Mutational analysis of a minibinder against a clostridial ribbon-helix-helix protein

The target is a ribbon-helix-helix domain-containing protein from Clostridia, and the sequence used may be one domain of it. Its binding site is largely helical, with hydrophobic patches among charged and polar side chains.

Target sequence: MLSKENAFKVLTIRKSLNISGEPLSYNVGFGLTESCHQQLLNLSQKNGLNPSELIRMALDCVIFNENYVEMLKSQRKANNVLVHKRTVNLNKTQFNRISELSKTYGIARSEIIRKSIEEFLKKDFLHREG

Starting binder, 80 residues: MDLELVREILEVFIEDAKNPEDRRAAQRLAREYEEIIEEEPPGSITELFEELEKRINSQPSRPSFRKFMILFFFVAGDEQ

Folding the sequences together gives this model.
């Protein structure tokens, strides 16, 4: 039987797949550190996926997983400079969810996107030498 | 490694595939997984991903296959 944590992982994947065909009608801006931006580009190149697809996957893995949503309550101030400004197109379900979380936790949508990408990039696989 | 979690994720990829190409990619991924655990079960999700990646790189890969691999790893993968 799956643990509660693992059940949330399965539900997150199901949600992400189910919404993947929705129109990408919402343009949202955000900033990234240089390190985060480079890791995203490297992953994009290695896997033949454009950066916006990776950003949307990262977002889904956080905003629809109740385990990760709790981390959004923890606001750590960092003196990191967000030198890379970019946008991403989101579908309505993604946009509505980040808007709901933004209202609930008092954090900007751009910060939810950035934190989701940062959590995504913590995975052990990304830090292995080729 | 949680073999039940991995199997459940692979079943979701198959069940929720949006088109026949995605379904075939998901089914191939599931077959590769079963072959891996029958031969030498990985000790971690990261090791499983590495083995699956080797099998993908030994033959033409489809964008769907890579997207499933990435989504799988990011949801189920180990953190540093």
């Amino acid at each position: 039987m799956l643990s509660k944590e693992n059940a949330f992982k399965v539900l997150t994947i199901r949600k992400s797949l189910n919404i993947s065909g929705e129109p990408l009608s919402y343009n949202v801006g955000f900033g990234l550190t240089e390190s985060c931006h480079q890791q995203l580009l490297n992953l994009s190149q290695k896997n033949g996926l454009n950066p916006s697809e990776l950003i949307r996957m990262a977002l889904d893995c956080v905003i629809f997983n109740e385990n990760y949503v709790e981390m959004l309550k923890s606001q750590r101030k960092a003196n990191n400079v967000l030198v890379h400004k970019r946008t991403v197109n989101l579908n309505k379900t993604q946009f509505n969810r980040i808007s709901e979380l933004s209202k609930t936790y008092g954090i900007a949508r751009s910060e939810i996107i950035r934190k989701s990408i940062e959590e995504f990039l913590k995975k052990d696989f990304l830090h292995r030498e080729g | 490694m949680d073999l039940e979690l991995v199997r459940e994720i692979l079943e979701v990829f198959i069940e929720d595939a949006k088109n026949p190409e995605d379904r075939r990619a998901a089914q191939r991924l599931a077959r590769e997984y079963e072959e891996i655990i029958e031969e030498e079960p990985p000790g971690s999700i990261t090791e499983l991903f590495e083995e699956l990646e080797k099998r993908i790189n030994s033959q033409p890969s489809r964008p769907s296959f890579r997207k499933f691999m990435i989504l799988f790893f990011f949801v189920a993968g180990d953190e540093q």

Helix 1 of the binder lies along the target's N-terminal stretch, including Asn6, Ile13 and Arg14. Helix 4 reaches target Ile13, Met57, Cys61 and Phe120, and helix 3 meets target Phe125 and Arg128. Every structure here is computed, and every binding outcome is inferred from those models without measurement. Each mutant of the binder is compared with the baseline, the most favorable design up to that point, which is initially the starting binder.

1. Glu50Asp with Phe74Tyr gives a predicted loss. In helix 3, Asp50 keeps the salt bridge to target Arg128. In helix 4, Tyr74 still rests against target Cys61, Phe120 and Lys123, but the backbone hydrogen bond to Lys123 disappears. A hydroxyl may suit this largely nonpolar spot poorly, although either mutation could be responsible.

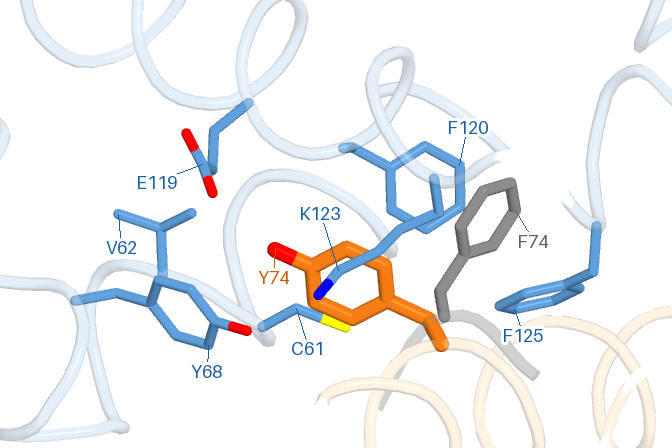
Phe74Tyr near target Cys61, Phe120 and Lys123, with the old side chain gray, the new one orange and target residues blue. In every panel, a dashed line is a polar contact in that particular model; only those that persist from model to model count as bonds in the text.

2. Ile9Glu makes the modelled interaction much weaker. The original helix 1 isoleucine lies against target Ile13, whereas the mutant cannot be placed reliably on the target. The likely cause is the cost of putting a carboxylate into a hydrophobic contact.

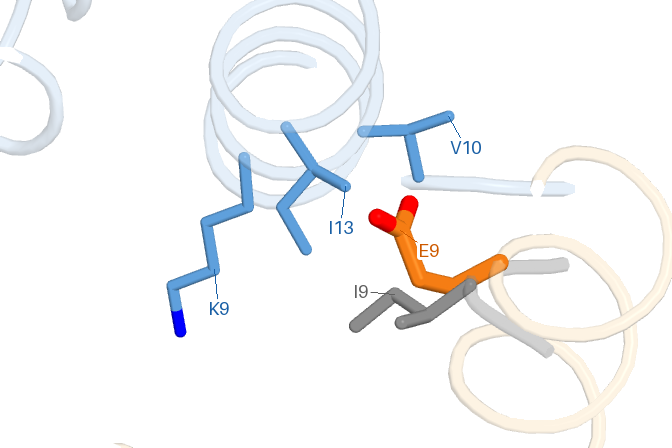
Ile9Glu laid onto the baseline pose, beside target Lys9, Val10 and Ile13.

3. Glu15Leu and Asp78Lys together produce a large predicted loss. Leu15 in helix 1 cannot form the glutamate's salt bridge and only grazes target Arg14. Lys78, in the C-terminal tail, reaches target Tyr68, while binder Phe74 loses its backbone hydrogen bond to target Lys123. Removing acids near basic target residues plausibly hurts, but the two effects are not separated.

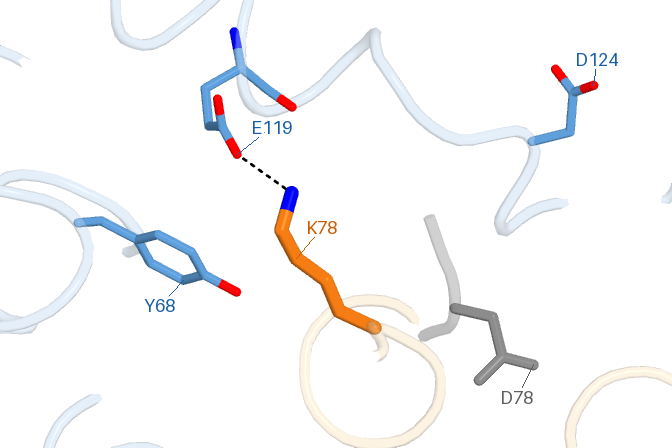
Asp78Lys with target Tyr68, Glu119 and Asp124.

4. With Val75Ser and Gly77Glu, the modelled interaction weakens sharply and no dependable binding mode emerges. In the baseline, Val75 of helix 4 sits among target Lys9, Ile13 and Cys61, and the Gly77 backbone hydrogen-bonds to target Lys123. Serine offers less nonpolar surface, and glutamate may crowd the close backbone approach; either could contribute.

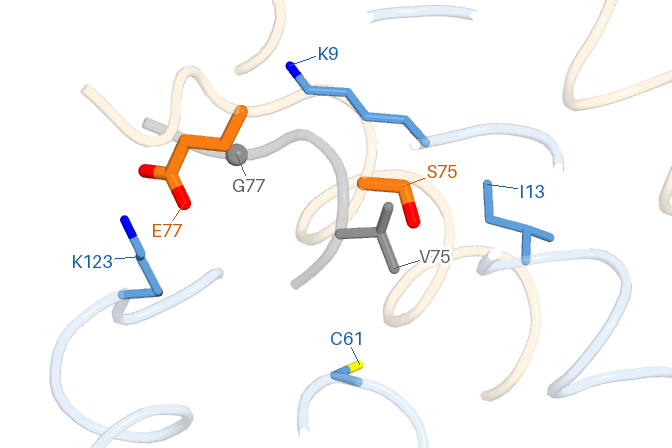
Val75Ser and Gly77Glu with target Lys9, Ile13, Cys61 and Lys123.

5. Glu79Ser leaves predicted binding essentially unchanged. The tail glutamate hydrogen-bonds to target Tyr68 and contacts Lys123, but also lies near the like charge of target Glu119. Serine merely brushes the target, so the lost contacts and the relieved repulsion may cancel. The baseline keeps Glu79.

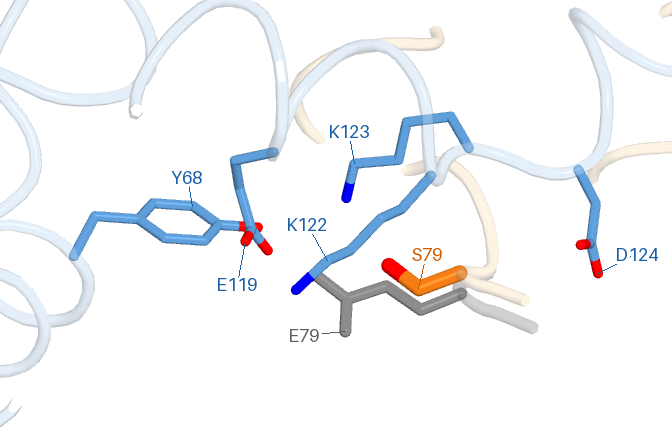
Glu79Ser with target Tyr68, Glu119, Lys122, Lys123 and Asp124.

6. A large predicted loss follows Leu5Ser. The helix 1 leucine lies against target Asn6 and Lys9, whereas serine hydrogen-bonds to Asn6. The binder repositions, losing the hydrogen bond from its Asp2 to target Asn6 and the contact between its Ile9 and target Ile13. Leucine's bulk appears to hold this helix in register.

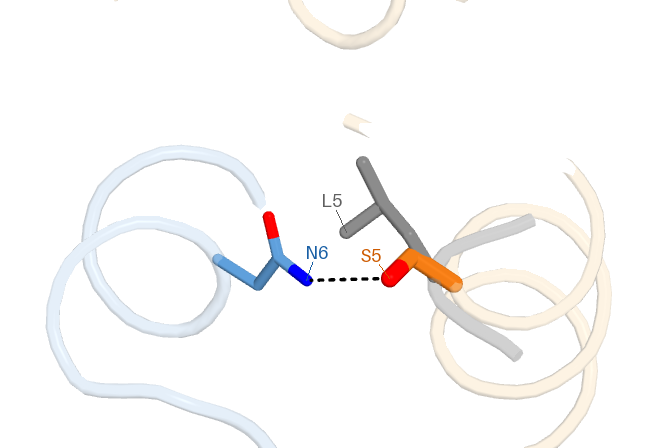
Leu5Ser beside target Asn6, with the old binder laid onto the new pose.

7. Lys67Leu also makes the modelled interaction far weaker. The helix 4 lysine contacts target Leu49, but leucine only skims target Leu17. The binder settles differently, and its Phe49 and Arg66 leave target Phe125 and Asn47, respectively. Lysine's reach or charge seems to matter more here than added hydrophobicity.

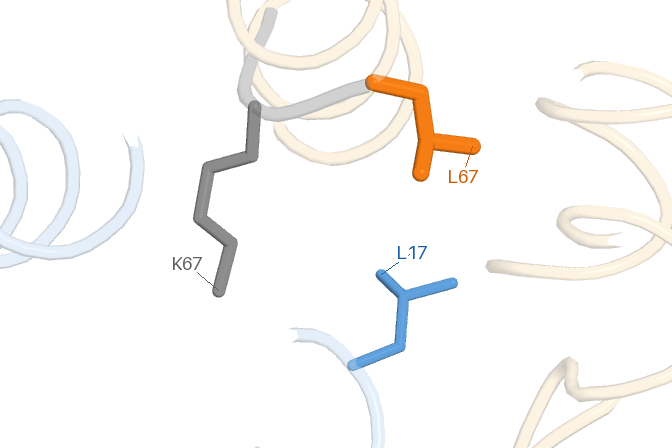
Lys67Leu near target Leu17, with the old binder laid onto the new pose.

8. Thr46Ser combined with Val75Ser yields a predicted loss. Ser46 in helix 3 turns a marginal contact into a hydrogen bond with target Asp124. Ser75 keeps target Ile13 and makes a backbone hydrogen bond to target Lys9, but no longer reaches Cys61. As in mutant 4, a small polar residue may underfill this site, though Val75Ser is not tested alone.

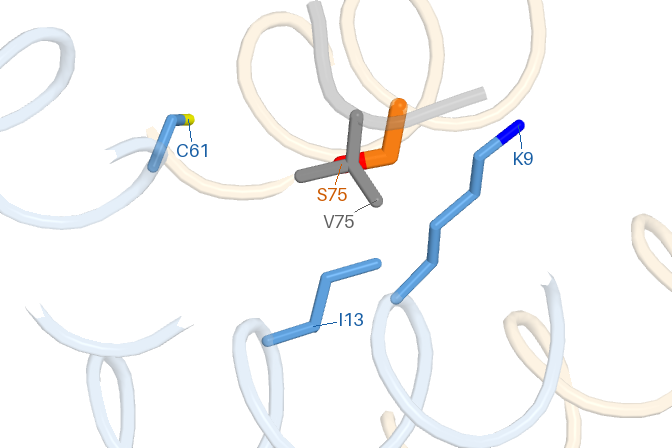
Val75Ser with target Lys9, Ile13 and Cys61.

9. For Asp78Tyr with Glu79Val, the predicted loss is large, and the binder's placement becomes uncertain. Baseline Asp78 has only glancing contact with target Lys123 and Asp124, while Glu79 bonds to target Tyr68. Since mutant 5 tolerates losing Glu79, suspicion falls on the change at 78, the new valine, or the removal of both acids.

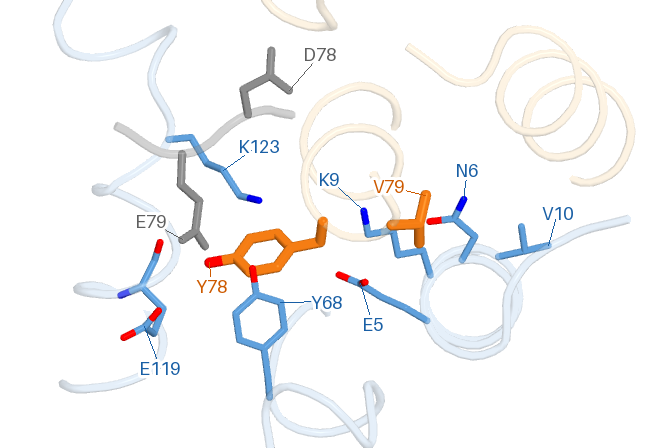
Asp78Tyr and Glu79Val laid onto the baseline pose, near target Lys9, Tyr68, Glu119 and Lys123.

10. Val75Phe brings a predicted gain. The ring retains valine's contacts with target Lys9, Ile13 and Cys61 and extends to Thr12, probably filling the pocket more completely. Binder Phe74 also reaches target Tyr68, and binder Glu53 forms a salt bridge with target Lys46, although binder Phe13 and Leu71 lose contact with target Leu17. This mutant becomes the baseline.

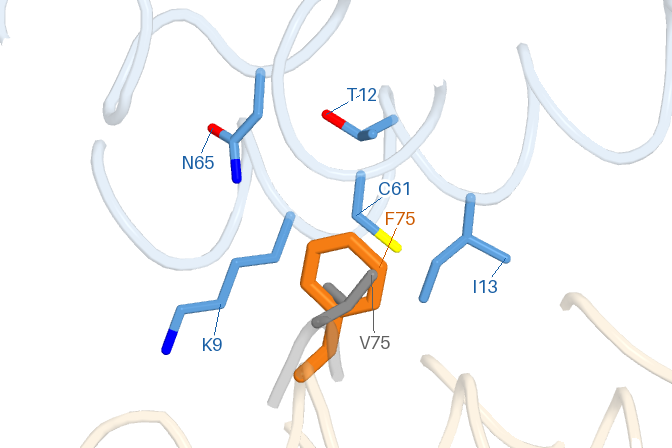
Val75Phe among target Lys9, Thr12, Ile13, Cys61 and Asn65.

11. The modelled interaction gets weaker with Asp16Ser. The helix 1 aspartate forms a salt bridge with target Arg14 and touches Leu17. Serine keeps Leu17 and hydrogen-bonds to target Asn18, but gives up Arg14. A neutral hydrogen bond appears to be a poor substitute for the charge pair.

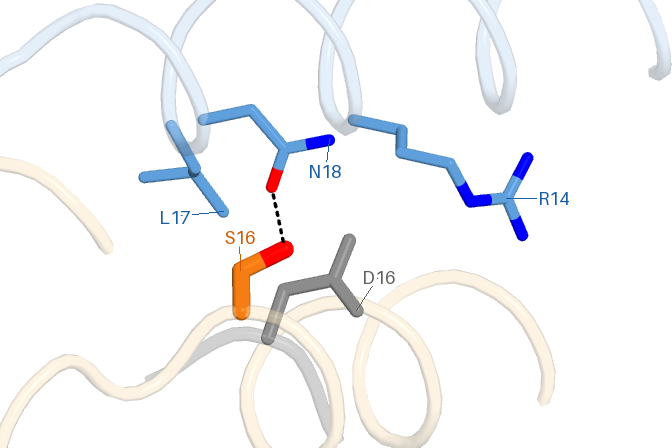
Asp16Ser with target Arg14, Leu17 and Asn18.

12. Asp2Tyr plus Glu4Lys causes a large predicted loss, with no well-defined complex. In the baseline, Asp2 hydrogen-bonds to target Asn6, and Glu4 lies against target Met1 and Leu2. The pair of mutations adds bulk and reverses the local charge at the binder's N-terminus, and their individual effects remain unresolved.

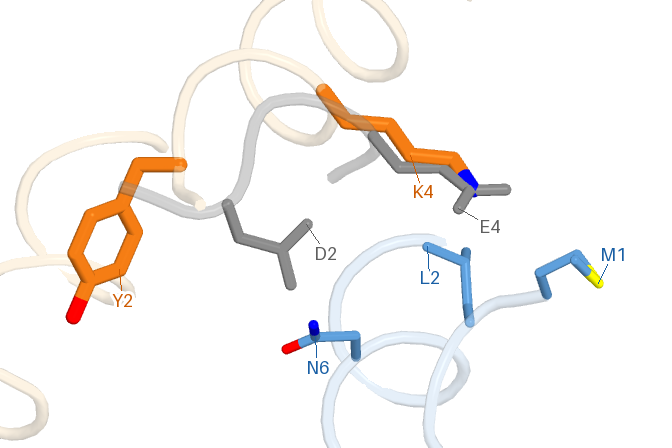
Asp2Tyr and Glu4Lys laid onto the baseline pose, near target Met1, Leu2 and Asn6.

13. On its own, Glu50Asp weakens the modelled interaction greatly. Glu50 has little contact with target Arg128 in this baseline, whereas Asp50 forms a salt bridge to it. However, the bridges from binder Glu53 to target Lys46 and from binder Lys67 to target Glu53 both break. The shorter acid may gain its partner at the expense of the wider interface.

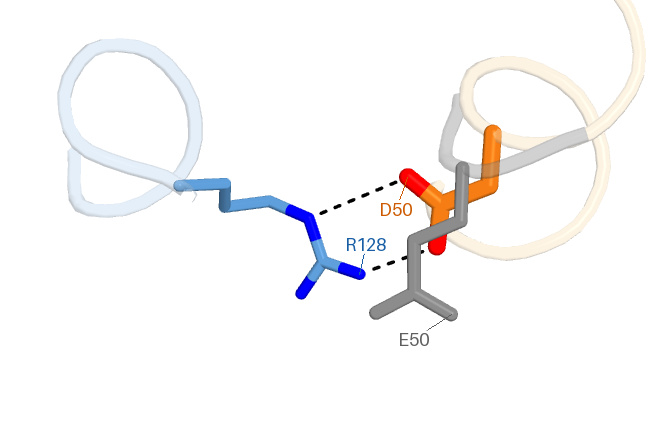
Glu50Asp beside target Arg128.

14. Pairing Glu50Asp with Pro63Phe again gives a large predicted loss. Asp50 bridges to target Arg128, and binder Glu53 again parts from target Lys46. In helix 4, Pro63 grazes target Leu49, but Phe63 finds no consistent partner. Mutant 13 suggests that Asp50 is enough to account for the result.

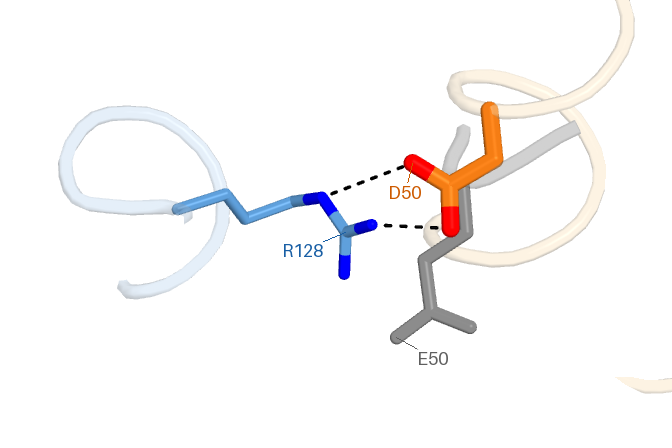
Glu50Asp, from the double mutant, beside target Arg128.

15. Asp16Glu with Leu52Phe is predicted to bind about as well as the baseline. Glu16 preserves the salt bridge to target Arg14 and adds a hydrogen bond to target Asn18, while position 52 has no lasting target contact with either side chain. Together with mutant 11, this suggests that charge matters more than length at 16. The bridge to target Lys46 disappears here too, so its absence need not be costly. Neither mutation is retained.

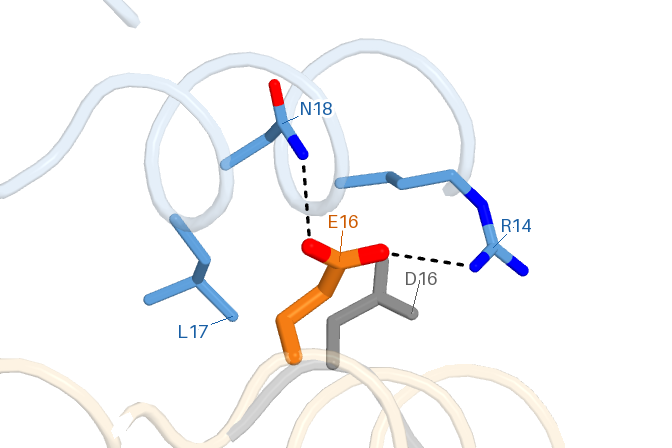
Asp16Glu with target Arg14, Leu17 and Asn18.

16. Phe75Tyr results in a much weaker modelled interaction. Tyrosine keeps the phenylalanine's contacts, reaches target Tyr68, and hydrogen-bonds to target Asn65 and the Cys61 backbone. These contacts do not explain the loss. One possibility is that burying and accommodating the hydroxyl costs more than its bonds return.

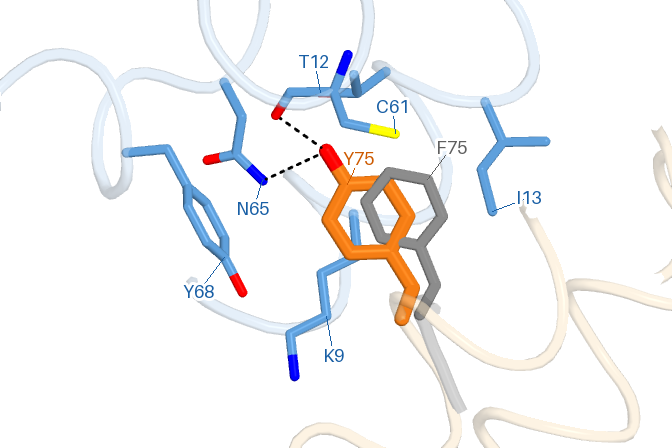
Phe75Tyr among target Lys9, Thr12, Ile13, Cys61, Asn65 and Tyr68.

17. Thr46Glu and Gln80His give a predicted gain. Position 46 goes from grazing target Arg128 to having no persistent contact. At the C-terminus, where Gln80 is unengaged, His80 lies against target Asn67 and Tyr68 and hydrogen-bonds to the Asn67 backbone. Binder Asp78 also gains a backbone hydrogen bond to target Lys9 and contact with target Lys123. A better anchored tail is a plausible explanation, but neither mutation is isolated. Both are carried forward.

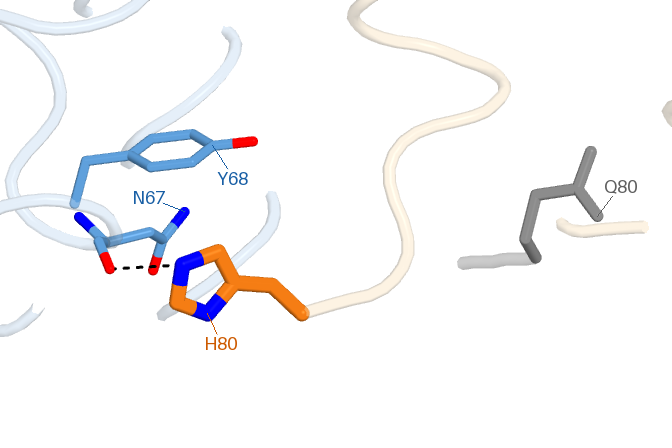
Gln80His beside target Asn67 and Tyr68, with the old binder laid onto the new pose.

Mutant 17 is the best design overall. It carries Thr46Glu, Val75Phe and Gln80His, has a confidently modelled interface, and shows a large predicted gain over the starting binder.

Final binder: MDLELVREILEVFIEDAKNPEDRRAAQRLAREYEEIIEEEPPGSIEELFEELEKRINSQPSRPSFRKFMILFFFFAGDEH

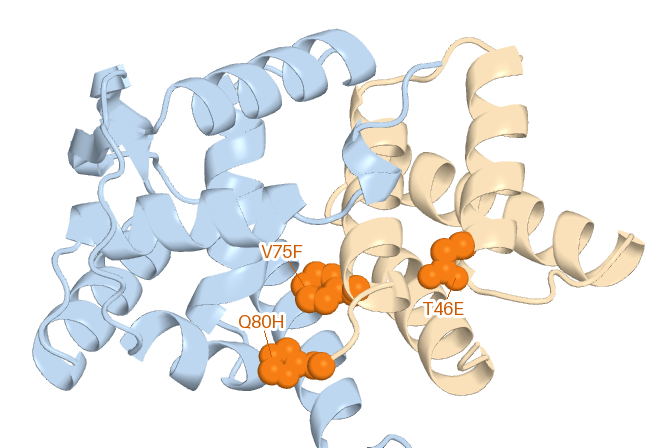
The final complex, with the target pale blue, the binder pale orange and side chains that differ from the start as orange spheres.

The predictions favor a hydrophobic core bordered by matched charges. Binder position 75 does best with phenylalanine, which fits among target Lys9, Thr12, Ile13 and Cys61, and Phe74 adjoins it against target Tyr68 and Phe120. In helix 1, nonpolar Leu5 and Ile9 are preferred opposite target Asn6 and Ile13, as is an acid at 16 facing target Arg14. Lysine is favored over leucine at 67, near target Leu49 and Glu53, and glutamate over aspartate at 50. Evidence from paired mutations, which is less certain, supports keeping Asp2, Glu4, Glu15, Gly77 and Asp78, and placing histidine at 80 against target Asn67 and Tyr68.

The models argue against serine or tyrosine at 75, small polar or charged replacements for the helix 1 hydrophobes, and removal of the acid at 16. An added hydrogen bond or salt bridge does not by itself indicate a predicted gain, since several mutants acquire one while the modelled interaction as a whole gets weaker.